Scientist: A phenylalanine in a largely hydrophobic helix marks this site on a bacterial blue (type 1) copper domain-containing protein. The binder is a nanobody, numbered sequentially rather than by an antibody scheme.

Target: MSSPPLDRYPNFGGSPTTNVHAMTPNMVTIRSGGSVNFIVSGLHNIAIYDDGVTPTDINIALTTPTTSATPPVLPIIDDPNRRIYRGVDPSLQSRDRVEVVNFAAPGTYLVICGVLPHFAGGMYGYVRVLPN

Starting nanobody: QVQLVESGGGLVQPGGSLRLSCAASGFTSPPILMAWFRQAPGKEREGVSWLANKVGPITYVDSVKDRFTISRHNANNTVYLQMNMLKPEDTAIYYCAAIEYPGYSEYDYGYYYWGQGTQVTVSS

Computed backbone of the complex, before any changes:
């Protein structure tokens, strides 16, 4: 997303047929020791997994809360395996925010939206961290 | 109108197999997640298996791993649960569940649609 941080109203967009949950860009490259600003607009959670984790490795059975029997329950993926960052729960915090994550070691880190239906719908990306 | 219709339940001896089916209809777009849940008498409903349509994870609760297999037939919008090596503790009502892509309103993050359930009984 190339829009300015200060011009960031919640993007809970128009009709159901046009509402898209996406991570843009879906690949960012930095050098080790660098940081990424995740500009969040909407009901989203940032979770980041260690080098080599792919979307199919994520255990989507592990959520908070553990039941989804009562709408509008927000099931957020909470798989701790090889997780390096557990971001803000959007049901408890501002949905229009910036989360900053520093990456010390080289690797290719999977970043997901932890909101279960958003992840299942393809809302993920990568941070590629190159050696200095 | 969204409908999930389960079938294939029944009475089976320990060690036996059953294949559950869930036919989905009425969604405005294909569901992004299909899942099986079960509820044994006197217990809370628990997740059994999940199939994410787009990203591809297939997940099982540990107690059924290597015995149950979830699969989908895209042409019919049907999800299956193949249950092998059944045990008495697998006795439960099995529910199909689905999440539609959450685009109804700015507060929708998706919610499960539920079938009526199908009884699976594993005789001791």

Colleague: The structures and outcomes here are all computed predictions, untested by experiment. Each design is compared with its parent, the best one so far.

Scientist: What would you expect I32V with Y112W to do to binding?

Colleague: Probably strengthen it, so this becomes the parent. In CDR1, the smaller valine keeps isoleucine's contacts with target P117, A120 and G121. In CDR3, position 112 goes from grazing target L116 to grazing P71. Neither mutation can be credited alone.

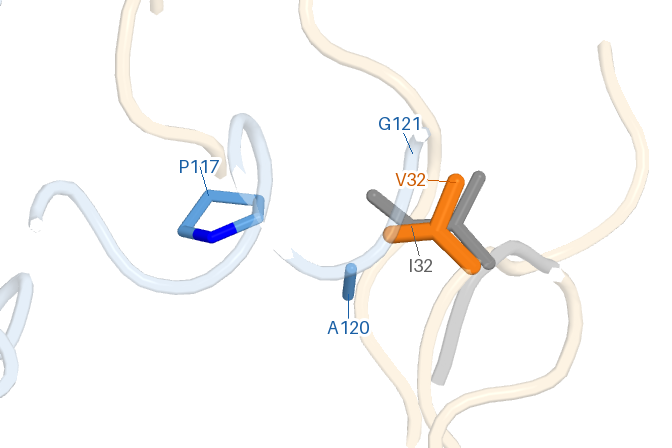
I32V beside target P117, A120 and G121, with the old side chain gray, the new one orange and target residues blue. Here and below, any dashes link polar atoms that lie close in one sampled model; a bond that most other predictions lack is treated as absent in the text.

Scientist: Rate Y104V: helps, hurts or neutral?

Colleague: Neutral in the prediction, so the parent stays. This CDR3 tyrosine rests on target P16 and T17, while valine only skims P16 and N19. The ring's packing seems dispensable.

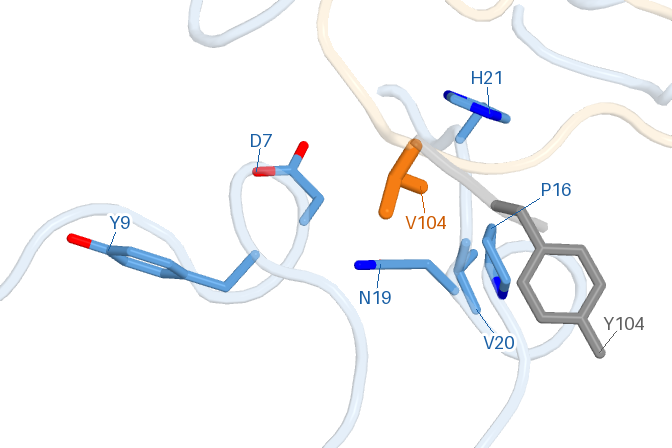
Y104V near target P16, N19 and H21, with the old binder laid onto the new pose.

Scientist: Good or bad for binding: Y109F?

Colleague: Neither, as modelled, and it isn't kept. Both rings lie against target L43 and L74, suggesting that the hydroxyl adds little on this hydrophobic patch.

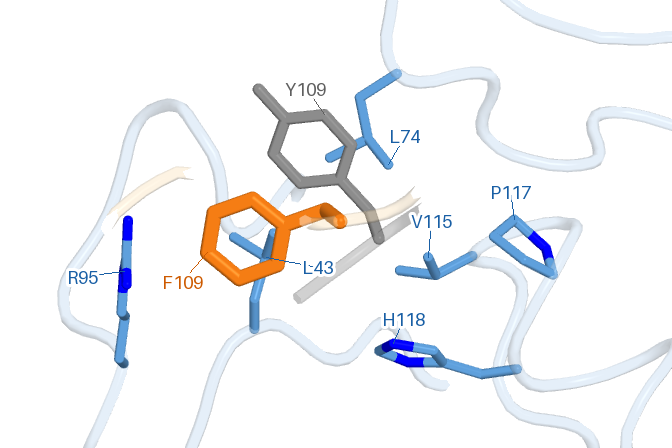
Y109F among target residues including L43 and L74.

Scientist: Is binding lower or higher after P57A?

Colleague: Much higher, by prediction, and this is the new parent. In CDR2, proline touches target T56, I60 and F119. Alanine keeps only I60, while binder T59 gains a hydrogen bond to that residue's backbone. Removing proline's constraining ring may let the loop settle better.

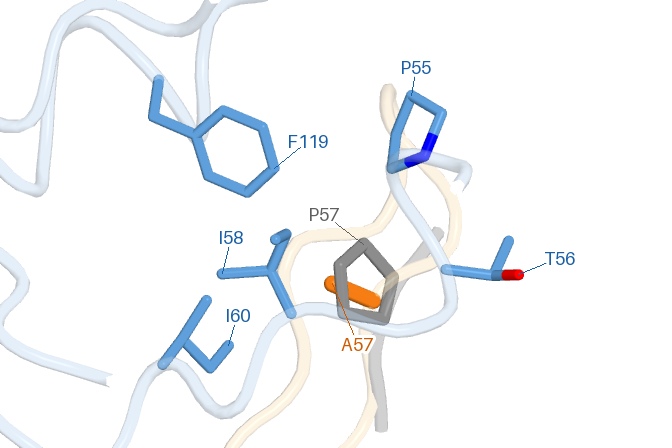
P57A beside target T56, I60 and F119.

Scientist: Is binding enhanced by L33I?

Colleague: No, predicted binding is essentially unaltered, so leucine stays. Isoleucine preserves the contact with target L116 and also reaches A120, with no evident benefit.

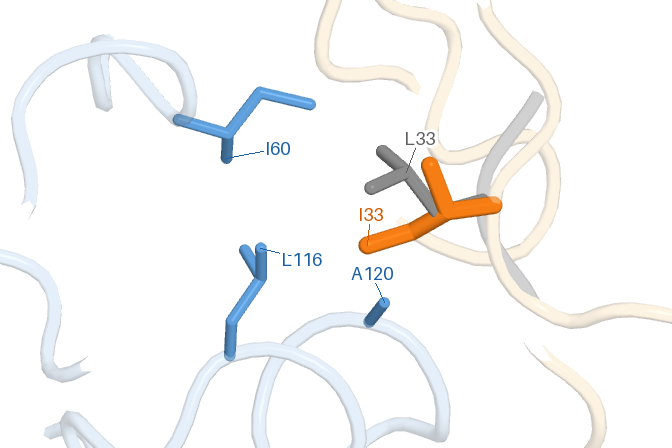
L33I with target I60, L116 and A120.

Scientist: What would you expect from Y101H with Y104F?

Colleague: Probably nothing, and the parent stands. Binder Y101 touches target H21 and G121 and hydrogen-bonds to the H21 backbone, while binder Y104 meets target N19. Neither replacement holds a stable contact, so those interactions appear to contribute little.

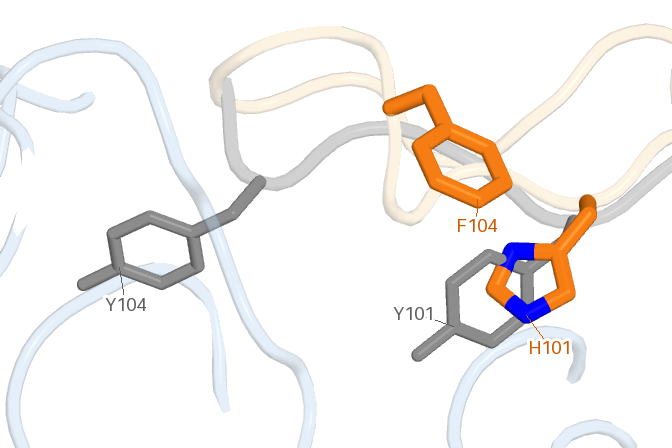
Y101H and Y104F, with the old binder laid onto the new pose and no target residue close enough to draw.

Scientist: Does A57G help, hurt or make no difference?

Colleague: It hurts predicted binding badly, so alanine stays. Glycine loses the contact with target I60, and binder T59 loses its hydrogen bond there. Without the methyl group, the loop may be both less anchored and too flexible.

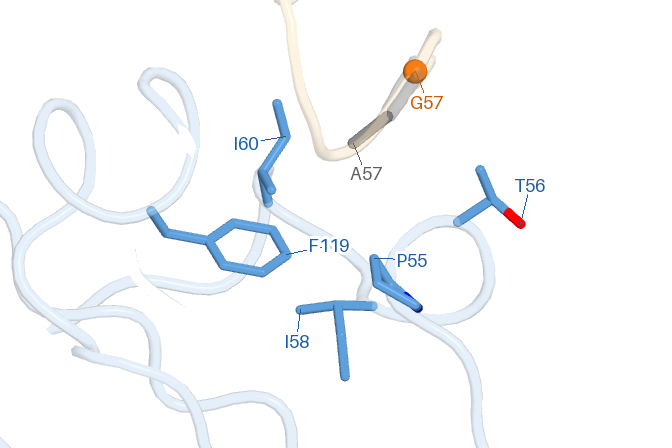
A57G near target T56, I60 and F119.

Scientist: Is K54R with A57L good or bad?

Colleague: Neither, by prediction, so both are set aside. Arginine touches target G121 just as lysine does. Leucine retains target I60 and adds T56. Binder T59 again loses its hydrogen bond, so that bond alone is unlikely to explain the preferences at 57.

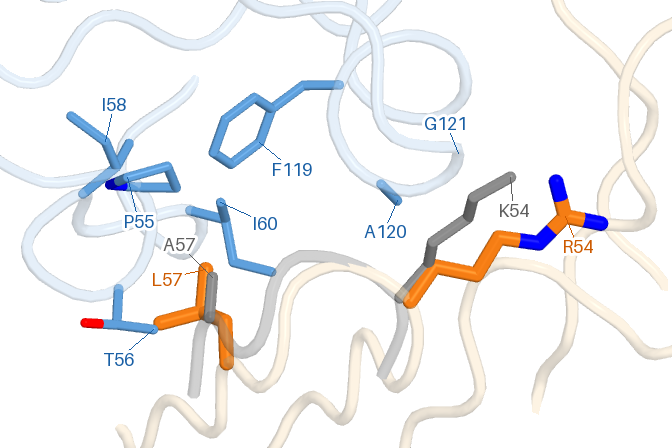
K54R and A57L with target T56, I60 and G121.

Scientist: Lower or higher after A57Y with W112F?

Colleague: Predicted binding is far lower, and the pair is dropped. Tyrosine extends from target I60 to T56 and I58, hydrogen-bonding to the I58 and I60 backbones. Binder F112 grazes target T67 and P71, where tryptophan has no lasting contact. However, binder V55 loses target F119, and binder T59 loses its hold on target I60 and A61. The large ring may displace its neighbours, though the two mutations aren't separated.

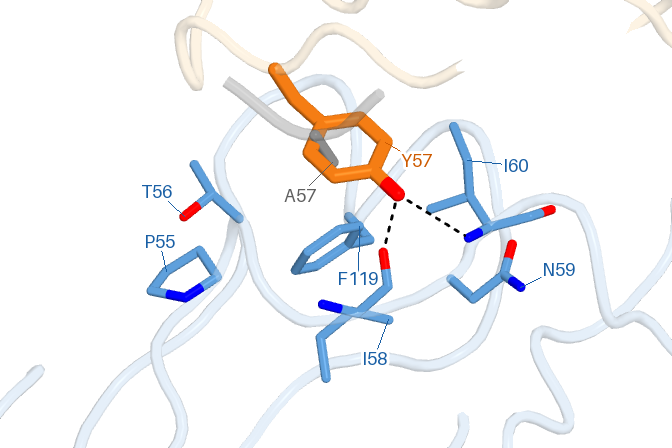
A57Y beside target T56, I58, I60 and F119.

Scientist: Does Y101S with Y104T enhance binding?

Colleague: No, it is computed to be about the same, and the parent remains. The small polar side chains give up the tyrosines' contacts with target H21, G121 and N19, again suggesting that this pose depends little on either ring.

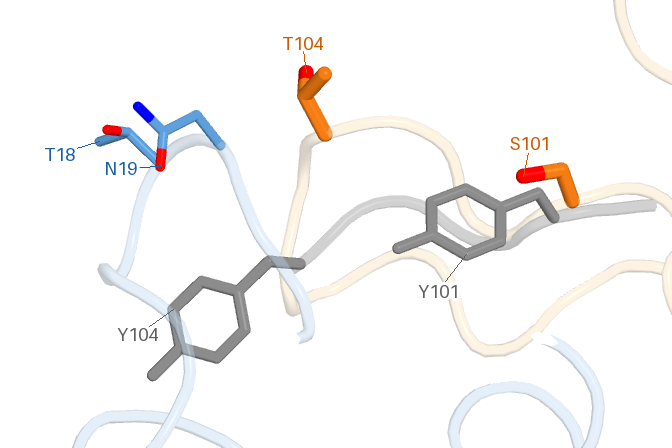
Y101S and Y104T near target T18 and N19, with the old binder laid onto the new pose.

Scientist: What should A52M with Y104K do to binding?

Colleague: Probably weaken it, so neither is kept. Alanine sits against target A120, and methionine also reaches I60 and F119. Meanwhile binder V55 loses target F119 and Y124, binder V32 loses target P117, and lysine leaves target N19. Since 104 tolerates other changes, crowding at 52 is the likelier cause, but that is an inference.

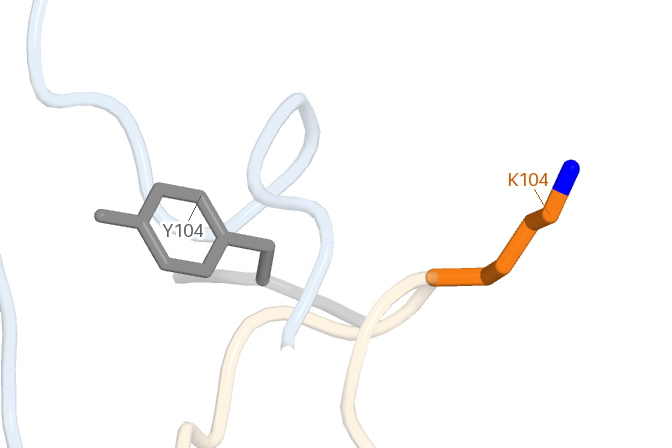
Y104K, with the old binder laid onto the new pose and no target residue near enough to show.

Scientist: How do you rate A57V with Y104R?

Colleague: Neutral as modelled, leaving the parent in place. Valine keeps target I60 and adds F119, while arginine trades target N19 for a glancing contact with T17. Position 57 seems to accept modest aliphatic side chains.

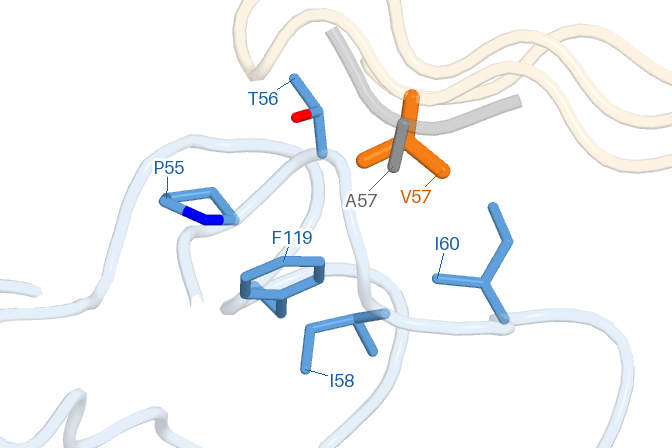
A57V among target residues including I60 and F119.

Scientist: Good or bad: Y104W?

Colleague: Neither, the prediction says, so tyrosine stays. Tryptophan leaves target N19 and merely brushes P16, apparently finding no use for its larger surface.

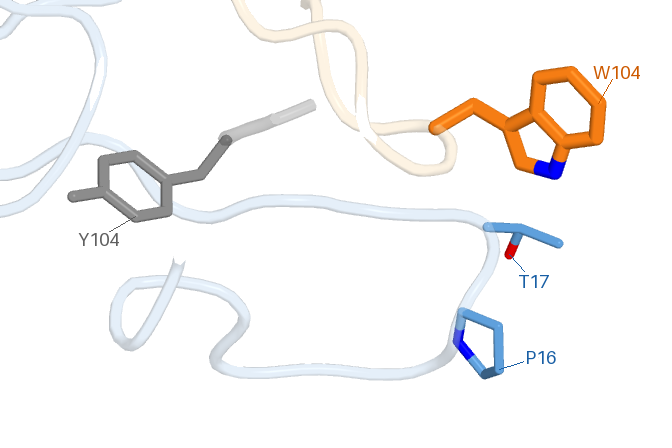
Y104W near target P16 and T17, with the old binder laid onto the new pose.

Scientist: Does binding go up or down with S105G?

Colleague: It is expected to stay essentially level, so serine remains. Serine grazes target R95, and glycine makes no consistent contact. Binder D108 gains a salt bridge to target R95, but the contacts don't explain why that brings no benefit.

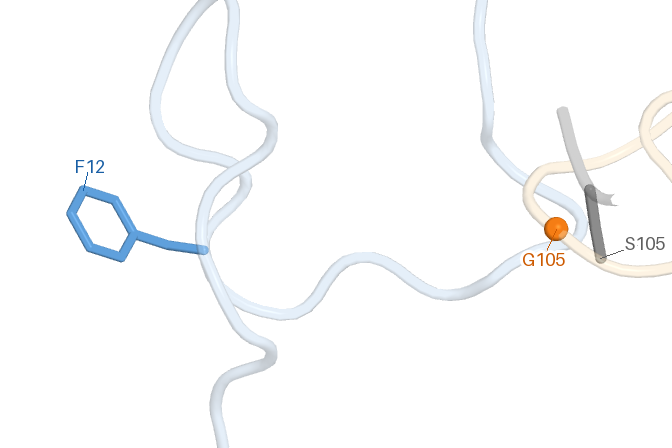
S105G with target F12.

Scientist: Is binding enhanced by W50P with Y104R?

Colleague: No, it is predicted to be greatly diminished, and both are discarded. Proline touches target I60 and A61 as tryptophan does, and arginine loses target N19. Binder Y101 and Y109 lose target G121 and L43, respectively. These changes hardly explain so large a drop. Y104R is tolerated alongside A57V, so I suspect proline, which removes a broad ring and may distort the strand.

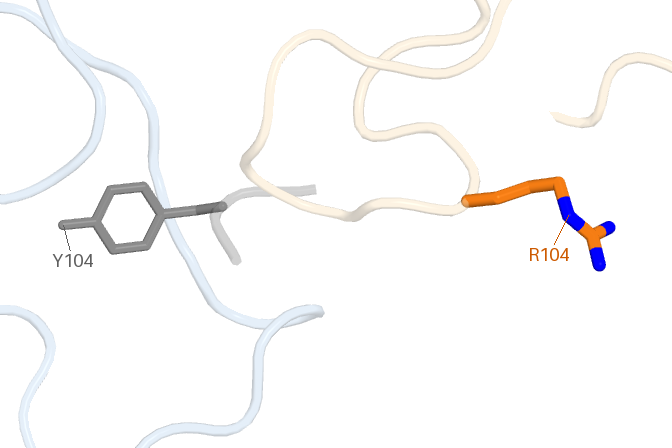
Y104R, with the old binder laid onto the new pose and no target residue within drawing range.

Scientist: What would you expect I99L with G103W to do?

Colleague: Probably strengthen binding, and both are carried forward. Position 99 moves from target P117 to V73. Glycine at 103 only skims target N19 and H21, whereas tryptophan lies against H21, H118 and G121. The pose shifts: the binder's framework F37 meets target T67 and P71, binder R45 hydrogen-bonds to the target A69 backbone, and binder Y101 loses its bond to the target H21 backbone. The new ring may bury more surface, but the gain belongs to the pair.

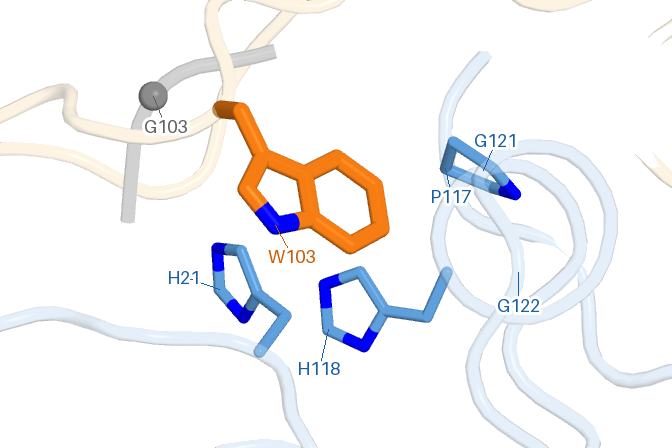
G103W beside target H21, H118 and G121, with the old binder laid onto the new pose.

Scientist: Which design is best overall?

Colleague: That one, carrying I32V, P57A, I99L, G103W and Y112W. It is predicted to bind far better than the start, with a confidently modelled interface.

Final nanobody: QVQLVESGGGLVQPGGSLRLSCAASGFTSPPVLMAWFRQAPGKEREGVSWLANKVGAITYVDSVKDRFTISRHNANNTVYLQMNMLKPEDTAIYYCAALEYPWYSEYDYGYWYWGQGTQVTVSS

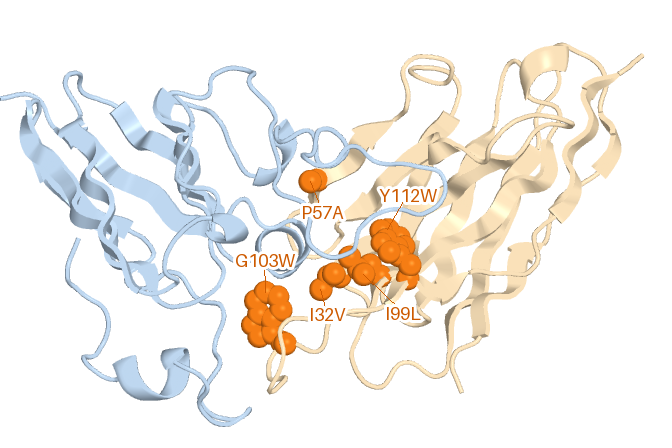
The final complex, with the target pale blue, the binder pale orange and side chains that differ from the start as orange spheres.

Scientist: So what does this target want from a binder?

Colleague: The predictions favor compact hydrophobic side chains around the target helix from L116 to G121, supplied by binder V32, L33, A52 and V55. Beside it, target I60 and A61 are covered by binder W50, A57 and T59. Position 57 gives the clearest lesson: alanine suits it, valine and leucine are tolerated in paired mutations, and proline and glycine fare much worse.

In CDR3, the predictions favor aliphatic L99 together with aromatic W103, facing target V73 and the histidines H21 and H118. Binder W112, favored together with V32, ends up against target P71. Binder position 104 accepts varied side chains without gain.

They argue against proline at binder position 50, methionine at 52 and tyrosine at 57, though each appears only with a second mutation. Extra contacts in CDR2 seem a poor trade when they come with V55 pulling away from target F119.